# Nanobody mutations at the surface of an XRE-family helix-turn-helix domain

Target, the helix-turn-helix domain of an XRE-family DNA-binding transcriptional regulator: MENKNSQSITLKAWRVNKGMSQQDVADRLGVSRPTVIKWEQEDAKNNGLVIYALAKLYDVDIDDIKA

Starting binder, a nanobody (VHH): EVQLVESGGGLVQPGGSLRLSCAASGFSNFLETSIHWVRRAPGKGEELVARIIVLLGTTYYADSVKGRFTISADISKNTAYLQMNSLRVEDTAVYYCARDENPFRPPSEWRLIEHWGQGTLVTVSS

Co-folded model of the target and the binder:
């Protein structure tokens, strides 16, 4: 049974779930808001360090993020 | 136990440069921290000058120093640096290094950081 994919949630959905604006995330990670927008695009190919940082920021397991 | 040792302060003329160092020891997780430089001028409050999130290499600068100061980190030496160029008299302050083990803390909450150095004096004299 492949349970991981059925529980994965997008970066945008996690951010909204935590009540954070894109600018809030940008400030926390030291990047621009356009960079956060790019990270949240459906076809984004985000590197592992970005995904790890966002998982830690959103306080979620990296396996729960749809990469 | 975490220890932070600042160095590189001194007397410099306006327009000059200094490089501050913040060497961290007595701990194992430098990569998962952020390093801050905070300054306090005589009779003034404290100002967050710069921050680096070590893992990502991303930075923050106060508007008052943007374009003149550069924060960096050398992971192999557990050391952060503040390169200060085009110094002005209003940059005169004691500069403190602070190490945050919550590297993604909201920038406005820097006062909650637990680990601080003793400070190094920078005097810019015209």
């Amino acid at each position: 049974m492949e349970n991981k994919n059925s529980q994965s949630i997008t970066l945008k959905a996690w951010r909204v779930n935590k009540g954070m604006s894109q600018q809030d995330v940008a400030d926390r990670l030291g990047v621009s808001r356009p960079t956060v927008i790019k990270w949240e695009q459906e076809d984004a190919k985000n590197n592992g360090l970005v995904i790890y940082a966002l998982a830690k920021l959103y306080d979620v397991d990296i396996d729960d993020i749809k990469a | 136990e975490v220890q932070l040792v600042e160095s590189g302060g001194g007397l410099v003329q306006p327009g000059g440069s200094l490089r501050l160092s913040c060497a961290a020891s007595g701990f194992s997780n430098f990569l998962e921290t952020s390093i801050h430089w905070v300054r306090r001028a005589p009779g003034k409050g404290e100002e967050l000058v710069a921050r680096i999130i070590v893992l990502l290499g991303t930075t923050y600068y106060a508007d008052s120093v943007k374009g003149r100061f550069t924060i960096s980190a050398d992971i192999s030496k557990n050391t952060a640096y503040l390169q200060m160029n085009s110094l002005r008299v209003e940059d005169t302050a004691v500069y403190y290094c602070a190490r945050d083990e919550n590297p993604f803390r909201p920038p406005s909450e820097w006062r909650l950081i637990e680990h601080w150095g003793q400070g190094t004096l920078v005097t810019v004299s015209s």

The site comprised target residues D27, R28 and L29 in a helix, G30 and V31 in the adjoining loop, and L49, V50, Y52, A53, K56 and L57 in a further helical stretch. All complexes were computer models, so every structure and outcome described here was predicted rather than measured. Residues were numbered sequentially along each chain, not by an antibody numbering scheme.

Each candidate was made from the best design so far, called the incumbent, and compared with it. The first incumbent was the starting nanobody, which could not be placed on the target with confidence.

## The CDR3 and CDR2 loops

The first candidate carried E109Q in binder CDR3, replacing a carboxylate with a neutral amide of similar size. Without a reliable starting pose, E109 had no assignable contacts. The candidate came out about level in the prediction and was not kept. Its placement was also uncertain, so removing this charge was apparently not enough to settle the nanobody on the target.

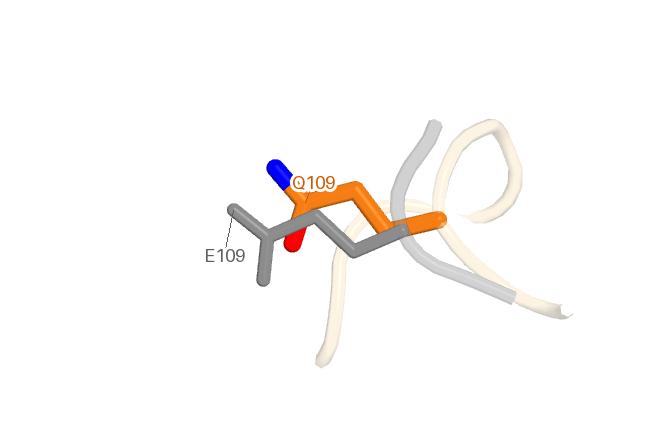
Close-up of binder E109Q, with the old side chain gray and the new one orange; target residues, blue in the close-ups, were too distant to be drawn here. In every panel, a dashed line is a polar contact in that particular model; only those that persist from model to model count as bonds in the text.

Binder mutations I53R and T58S in CDR2 were combined with R105S in CDR3, at positions that likewise had no established partners. This candidate came out behind the starting design. It too lacked a dependable pose, so contacts could not explain the loss, and none of the mutations could be singled out.

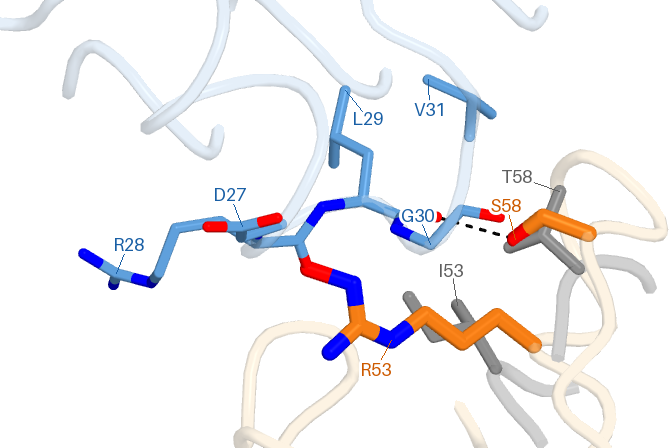
Binder T58S and I53R, shown with target D27, R28, L29, G30 and V31.

P106L replaced a proline in binder CDR3, whose contacts were undefined, with leucine. The candidate came out ahead in the prediction and became the incumbent. The nanobody now adopted a credible pose, with L106 lying against target D27 and R28. Both are charged at their tips but have methylene groups against which a hydrophobic side chain can rest. Leucine may have reached this surface better than proline, and removing the proline ring may also have let the loop adjust.

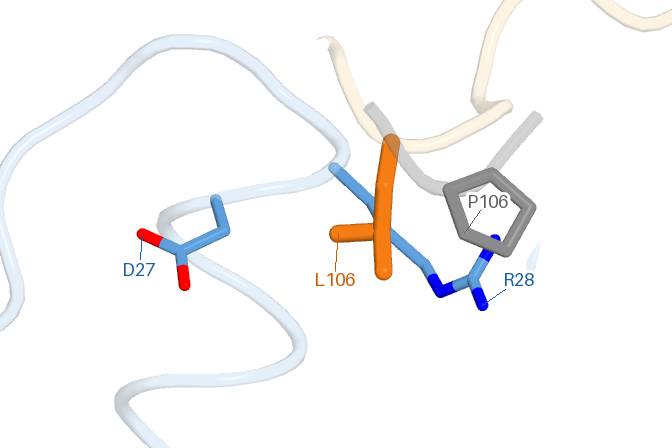
Binder P106L beside target D27 and R28.

L106Y then put an aromatic ring in place of the binder leucine that rested on target D27 and R28. The prediction placed the two designs about even, and leucine was retained. Y106 kept the contact with target R28 but met D24 instead of D27, about one helical turn away. One contact plausibly compensated for the other.

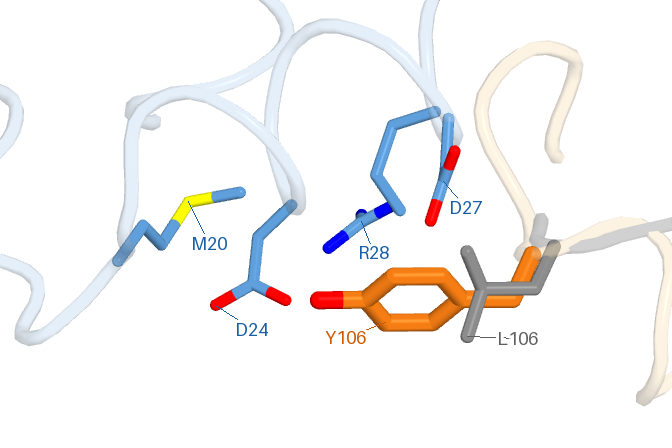
Binder L106Y with target M20, D24, D27 and R28.

## CDR1 and CDR2 around target L29, L49 and Y52

In binder CDR2, L56I changed the branching of a side chain that sat against target L29, L49 and A53. The candidate finished roughly level with the incumbent and was not adopted. I56 retained only target L29, while binder E32 gained a packing contact with target K56. That gain may have offset the reduced coverage of the hydrophobic patch.

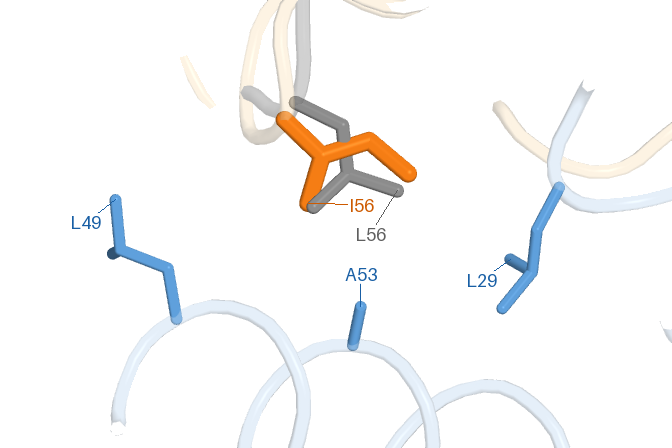
Binder L56I with target L29, L49 and A53.

L31F enlarged a binder CDR1 leucine that had no consistent contact with the target. This mutation came out ahead and was carried forward with P106L. F31 made only a glancing contact with target L49. The larger ring may have extended the binder's hydrophobic surface to the edge of the patch, although so light a contact was at best a partial explanation.

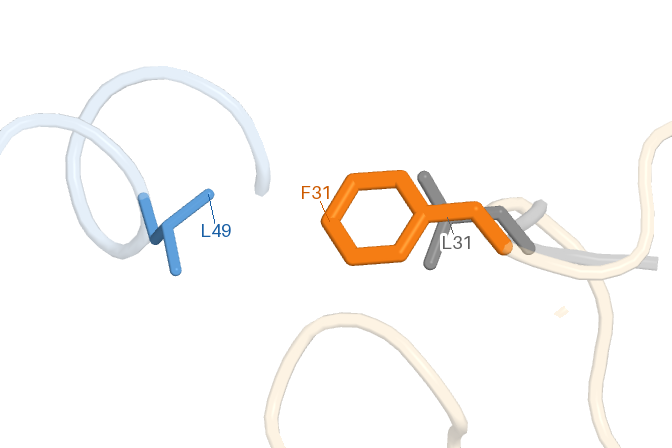
Binder L31F and target L49.

The next candidate combined binder E32Q, I53V and L106N, one in each CDR. E32 had packed against and hydrogen-bonded to target Y52 and formed a salt bridge with target K56. I53 had rested on target L29, and L106 on target D27 and R28. In the prediction the candidate fell far behind, and no reliable pose remained. Losing a charge, shortening one hydrophobic side chain and making another polar could each have contributed, but their effects were not separable.

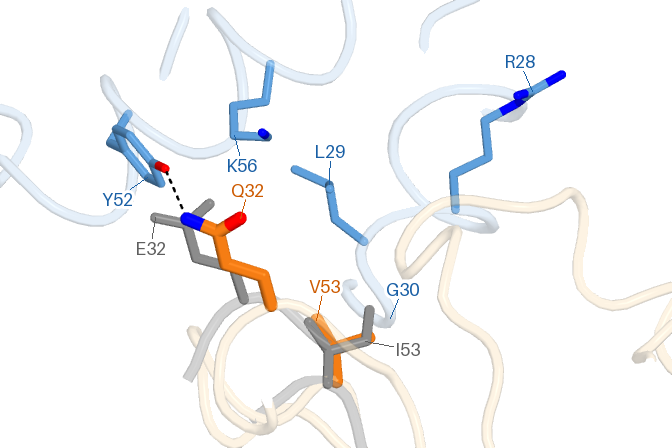
Binder E32Q and I53V with target R28, L29, G30, Y52 and K56.

R51T shortened a binder CDR2 arginine that only grazed target D27, R28 and G30. It came out behind the incumbent. T51 made no persistent contact with the target. The reach of arginine, or its positive charge near target D27, may have mattered more than its light contacts suggested, or it may have supported the neighbouring binder loops.

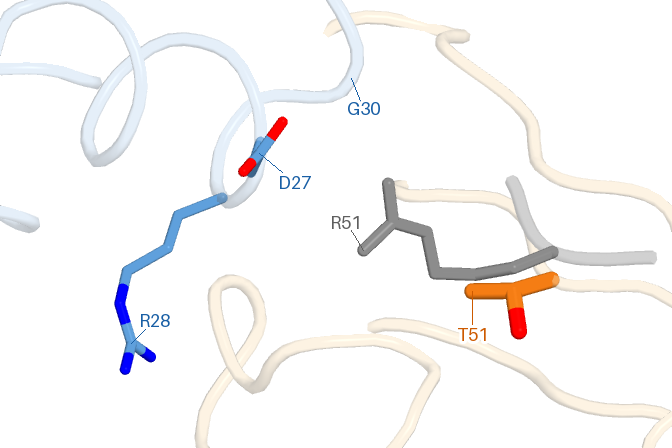
Binder R51T near target D27, R28 and G30.

L56F introduced an aromatic ring at the binder CDR2 position that, in this incumbent, contacted target L29 and A53. The prediction put the candidate far behind, and it could no longer be placed with confidence. Since isoleucine had been tolerated here in an earlier incumbent, the likely problem was size and shape: a broad, rigid ring may not have fitted a space suited to an aliphatic side chain.

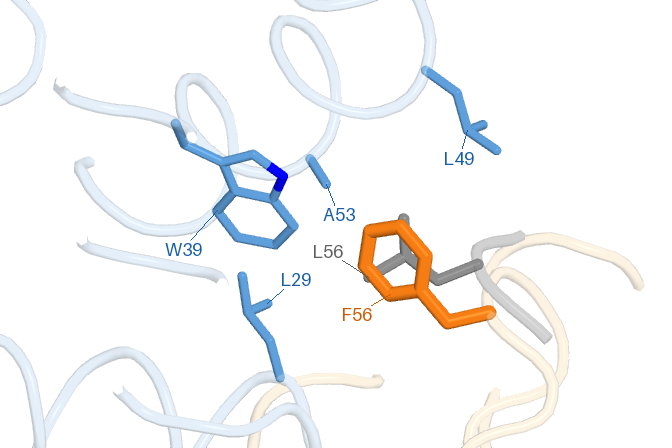
Binder L56F with target L29, W39, L49 and A53.

V54I added a methylene group to a binder CDR2 residue with no lasting target contact. The result was essentially a tie, and valine stayed. I54 did not engage the target either, consistent with a conservative change outside the contact surface.

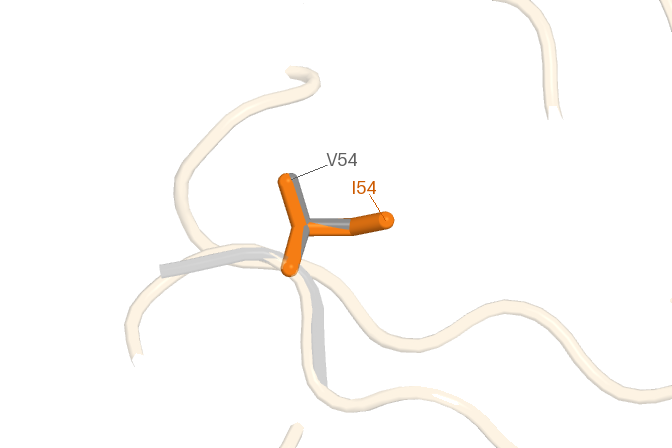
Binder V54I, with no target residue near enough to be drawn.

## CDR2 and CDR3 around target R28, G30 and K56

Binder I53Y and L56V in CDR2 were introduced together with P103I in CDR3. I53 and L56 had both lain against target L29, L56 had also met target A53, and P103 had rested on target K56. The combination came out far behind in the prediction, without a trustworthy pose. Enlarging one neighbour of target L29 while shrinking the other may have spoiled the fit, although the CDR3 mutation could also have been responsible.

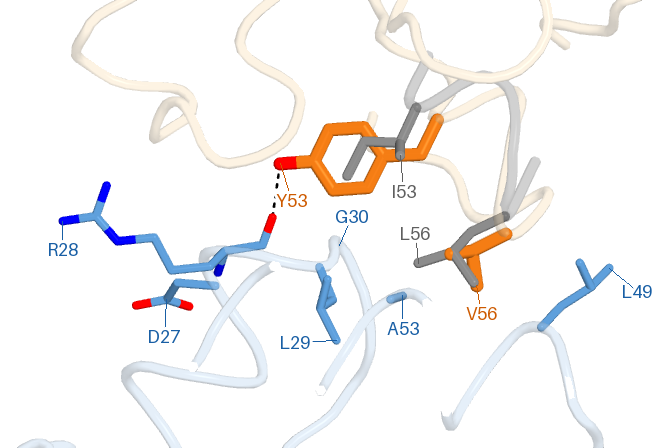
Binder I53Y and L56V with target D27 through G30, L49 and A53.

Another candidate carried binder R51E, L106K and E109Q. R51 had brushed target D27, R28 and G30, L106 had packed against D27 and R28, and E109 had lightly met R28. This candidate also finished far behind, and its position on the target was unresolved. Electrostatics offered a possible reason, since the mutations put an acid near target D27 and, near target R28, added a base and removed an acid. The share of each mutation remained unknown.

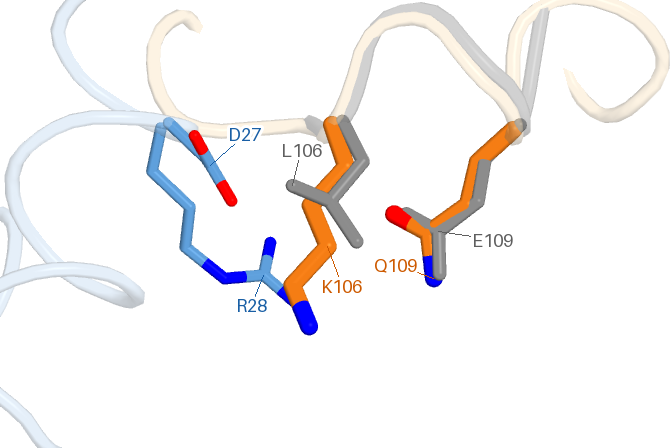
Binder L106K and E109Q with target D27 and R28, the variant laid onto the earlier design's pose.

R105Y replaced a binder CDR3 arginine that was in marginal contact with target R28. It came out neither clearly ahead nor behind, leaving the incumbent in place. Y105 touched target R28 just as lightly, while binder E109 gained a salt bridge with that residue. The new ion pair brought no evident advantage, perhaps because surface salt bridges compete with water and often contribute little.

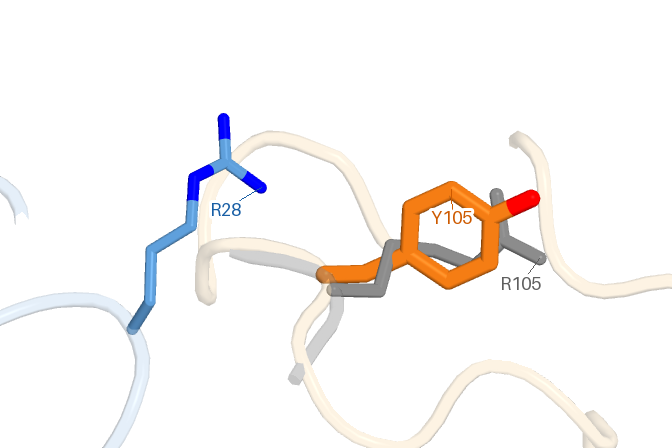
Binder R105Y next to target R28.

T58W altered a binder CDR2 threonine that hydrogen-bonded to the backbone of target L29 and lay against target G30. The candidate came out far behind in the prediction and had no well-defined pose. Glycine allows a partner to approach the backbone closely, which suits a small hydroxyl-bearing residue. Tryptophan probably both forfeited the hydrogen bond and crowded the target loop.

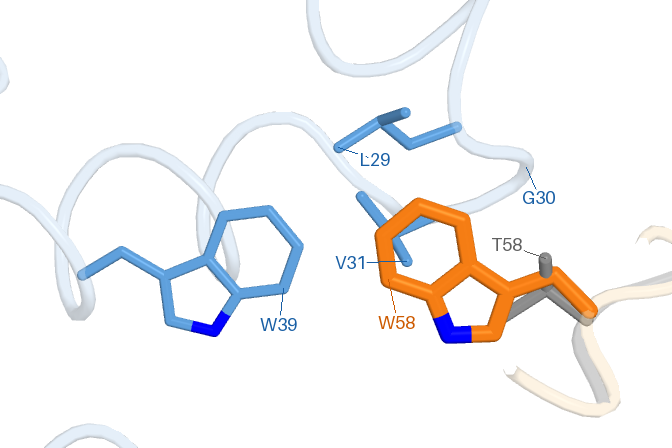
Binder T58W with target L29, G30, V31 and W39, the variant superimposed on the earlier design's pose.

L106I exchanged the binder leucine on target D27 and R28 for its isomer. The prediction placed this candidate behind the incumbent. I106 kept target R28 but lost D27 and, unlike tyrosine, found no substitute. Branching next to the backbone may have limited its reach along the target helix or constrained the binder loop.

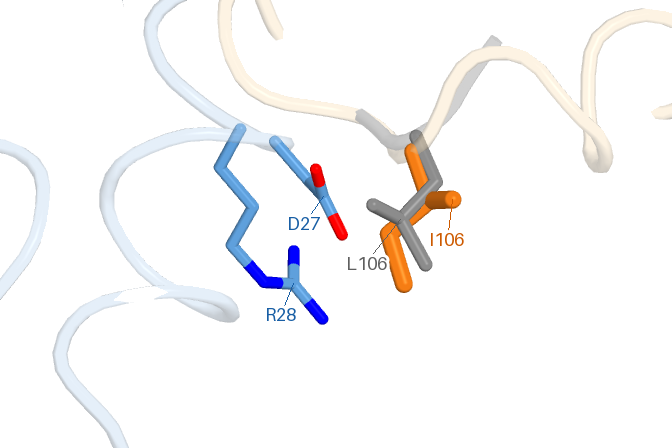
Binder L106I with target D27 and R28.

Binder V54I in CDR2 was next combined with P103Q and R105Y in CDR3. V54 had no regular partner, P103 lay against target K56, and R105 skimmed target R28. The candidate came out far ahead in the prediction and became the incumbent. The mutated residues themselves did little at the interface: I54 and Q103 had no stable target contact, and Y105 only grazed R28.

The gains appeared elsewhere. Binder L56 reached target V50, binder E101 formed a backbone hydrogen bond with target K56, and binder N102 packed against the same lysine. V54I and R105Y had each been neutral alone, which pointed to P103Q or to cooperation among the mutations. Removing the proline may have let CDR3 settle around target K56, but P103Q was never examined by itself.

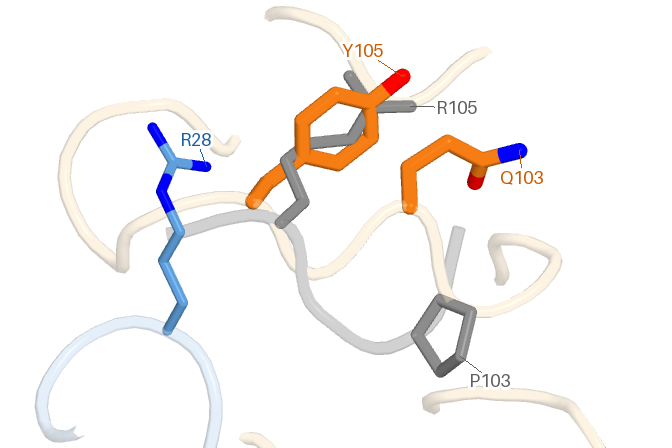
Binder P103Q and R105Y with target R28, the old binder laid onto the new pose.

E101Y changed the binder CDR3 residue that made the backbone hydrogen bond with target K56. It came out behind, and glutamate was retained. Y101 lost the hydrogen bond and only brushed the lysine. The bulky ring may have shifted the loop, and the loss of a negative charge near target K56 may have added to the cost.

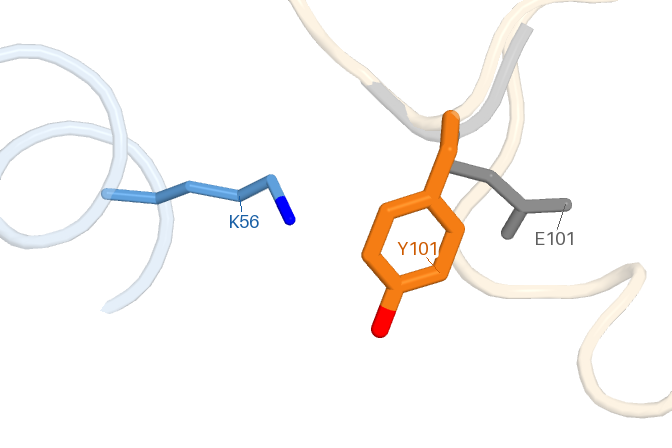
Binder E101Y and target K56.

## The interface as a whole

The best design overall carried binder mutations L31F, V54I, P103Q, R105Y and P106L. It came out far ahead of the starting nanobody in the prediction, and its interface was modelled with confidence.

Final binder sequence: EVQLVESGGGLVQPGGSLRLSCAASGFSNFFETSIHWVRRAPGKGEELVARIIILLGTTYYADSVKGRFTISADISKNTAYLQMNSLRVEDTAVYYCARDENQFYLPSEWRLIEHWGQGTLVTVSS

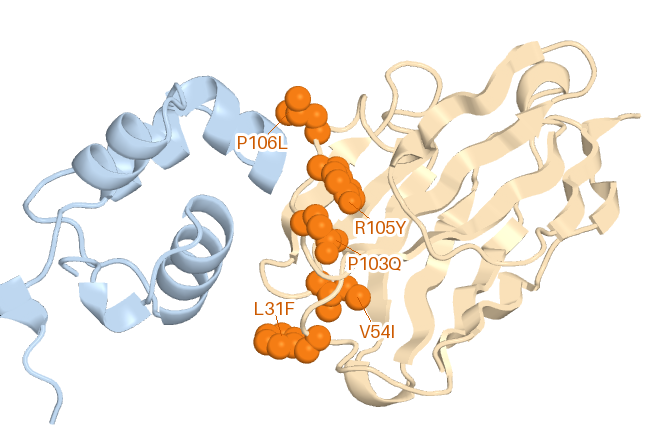
The whole final complex, with the target pale blue, the binder pale orange and the side chains that differ from the start shown as orange spheres.

The predictions favored a binder that covered the target's hydrophobic patch with closely fitting side chains. Binder I53 met target L29, binder L55 met target Y52 and A53, and binder L56 spanned target L29, L49, V50 and A53. Position 56 suited a medium-sized aliphatic residue, whereas phenylalanine was preferred to leucine at binder position 31, beside target L49. Binder F104 lay across target R28, L29, A53, K56 and L57 and made a backbone hydrogen bond with R28. L55 and F104 were never mutated, and I53 only in combination, so their roles were inferred mainly from contacts.

Around this patch, the predictions favored binder threonine at 58 against the backbone of target L29, arginine at 51, and leucine or tyrosine at 106 along the helix bearing target R28. Binder E101 and N102 engaged target K56, with glutamate preferred to tyrosine at 101. Binder E32 hydrogen-bonded to target Y52 and binder E109 paired with target R28, although the separate value of these contacts was not established.

The changes to avoid, according to the predictions, were aromatic bulk at binder positions 56, 58 and 101, threonine at 51, and proline or isoleucine at 106. Combinations that disturbed several packing residues at once, or set like charges beside target D27 and R28, were also strongly disfavored.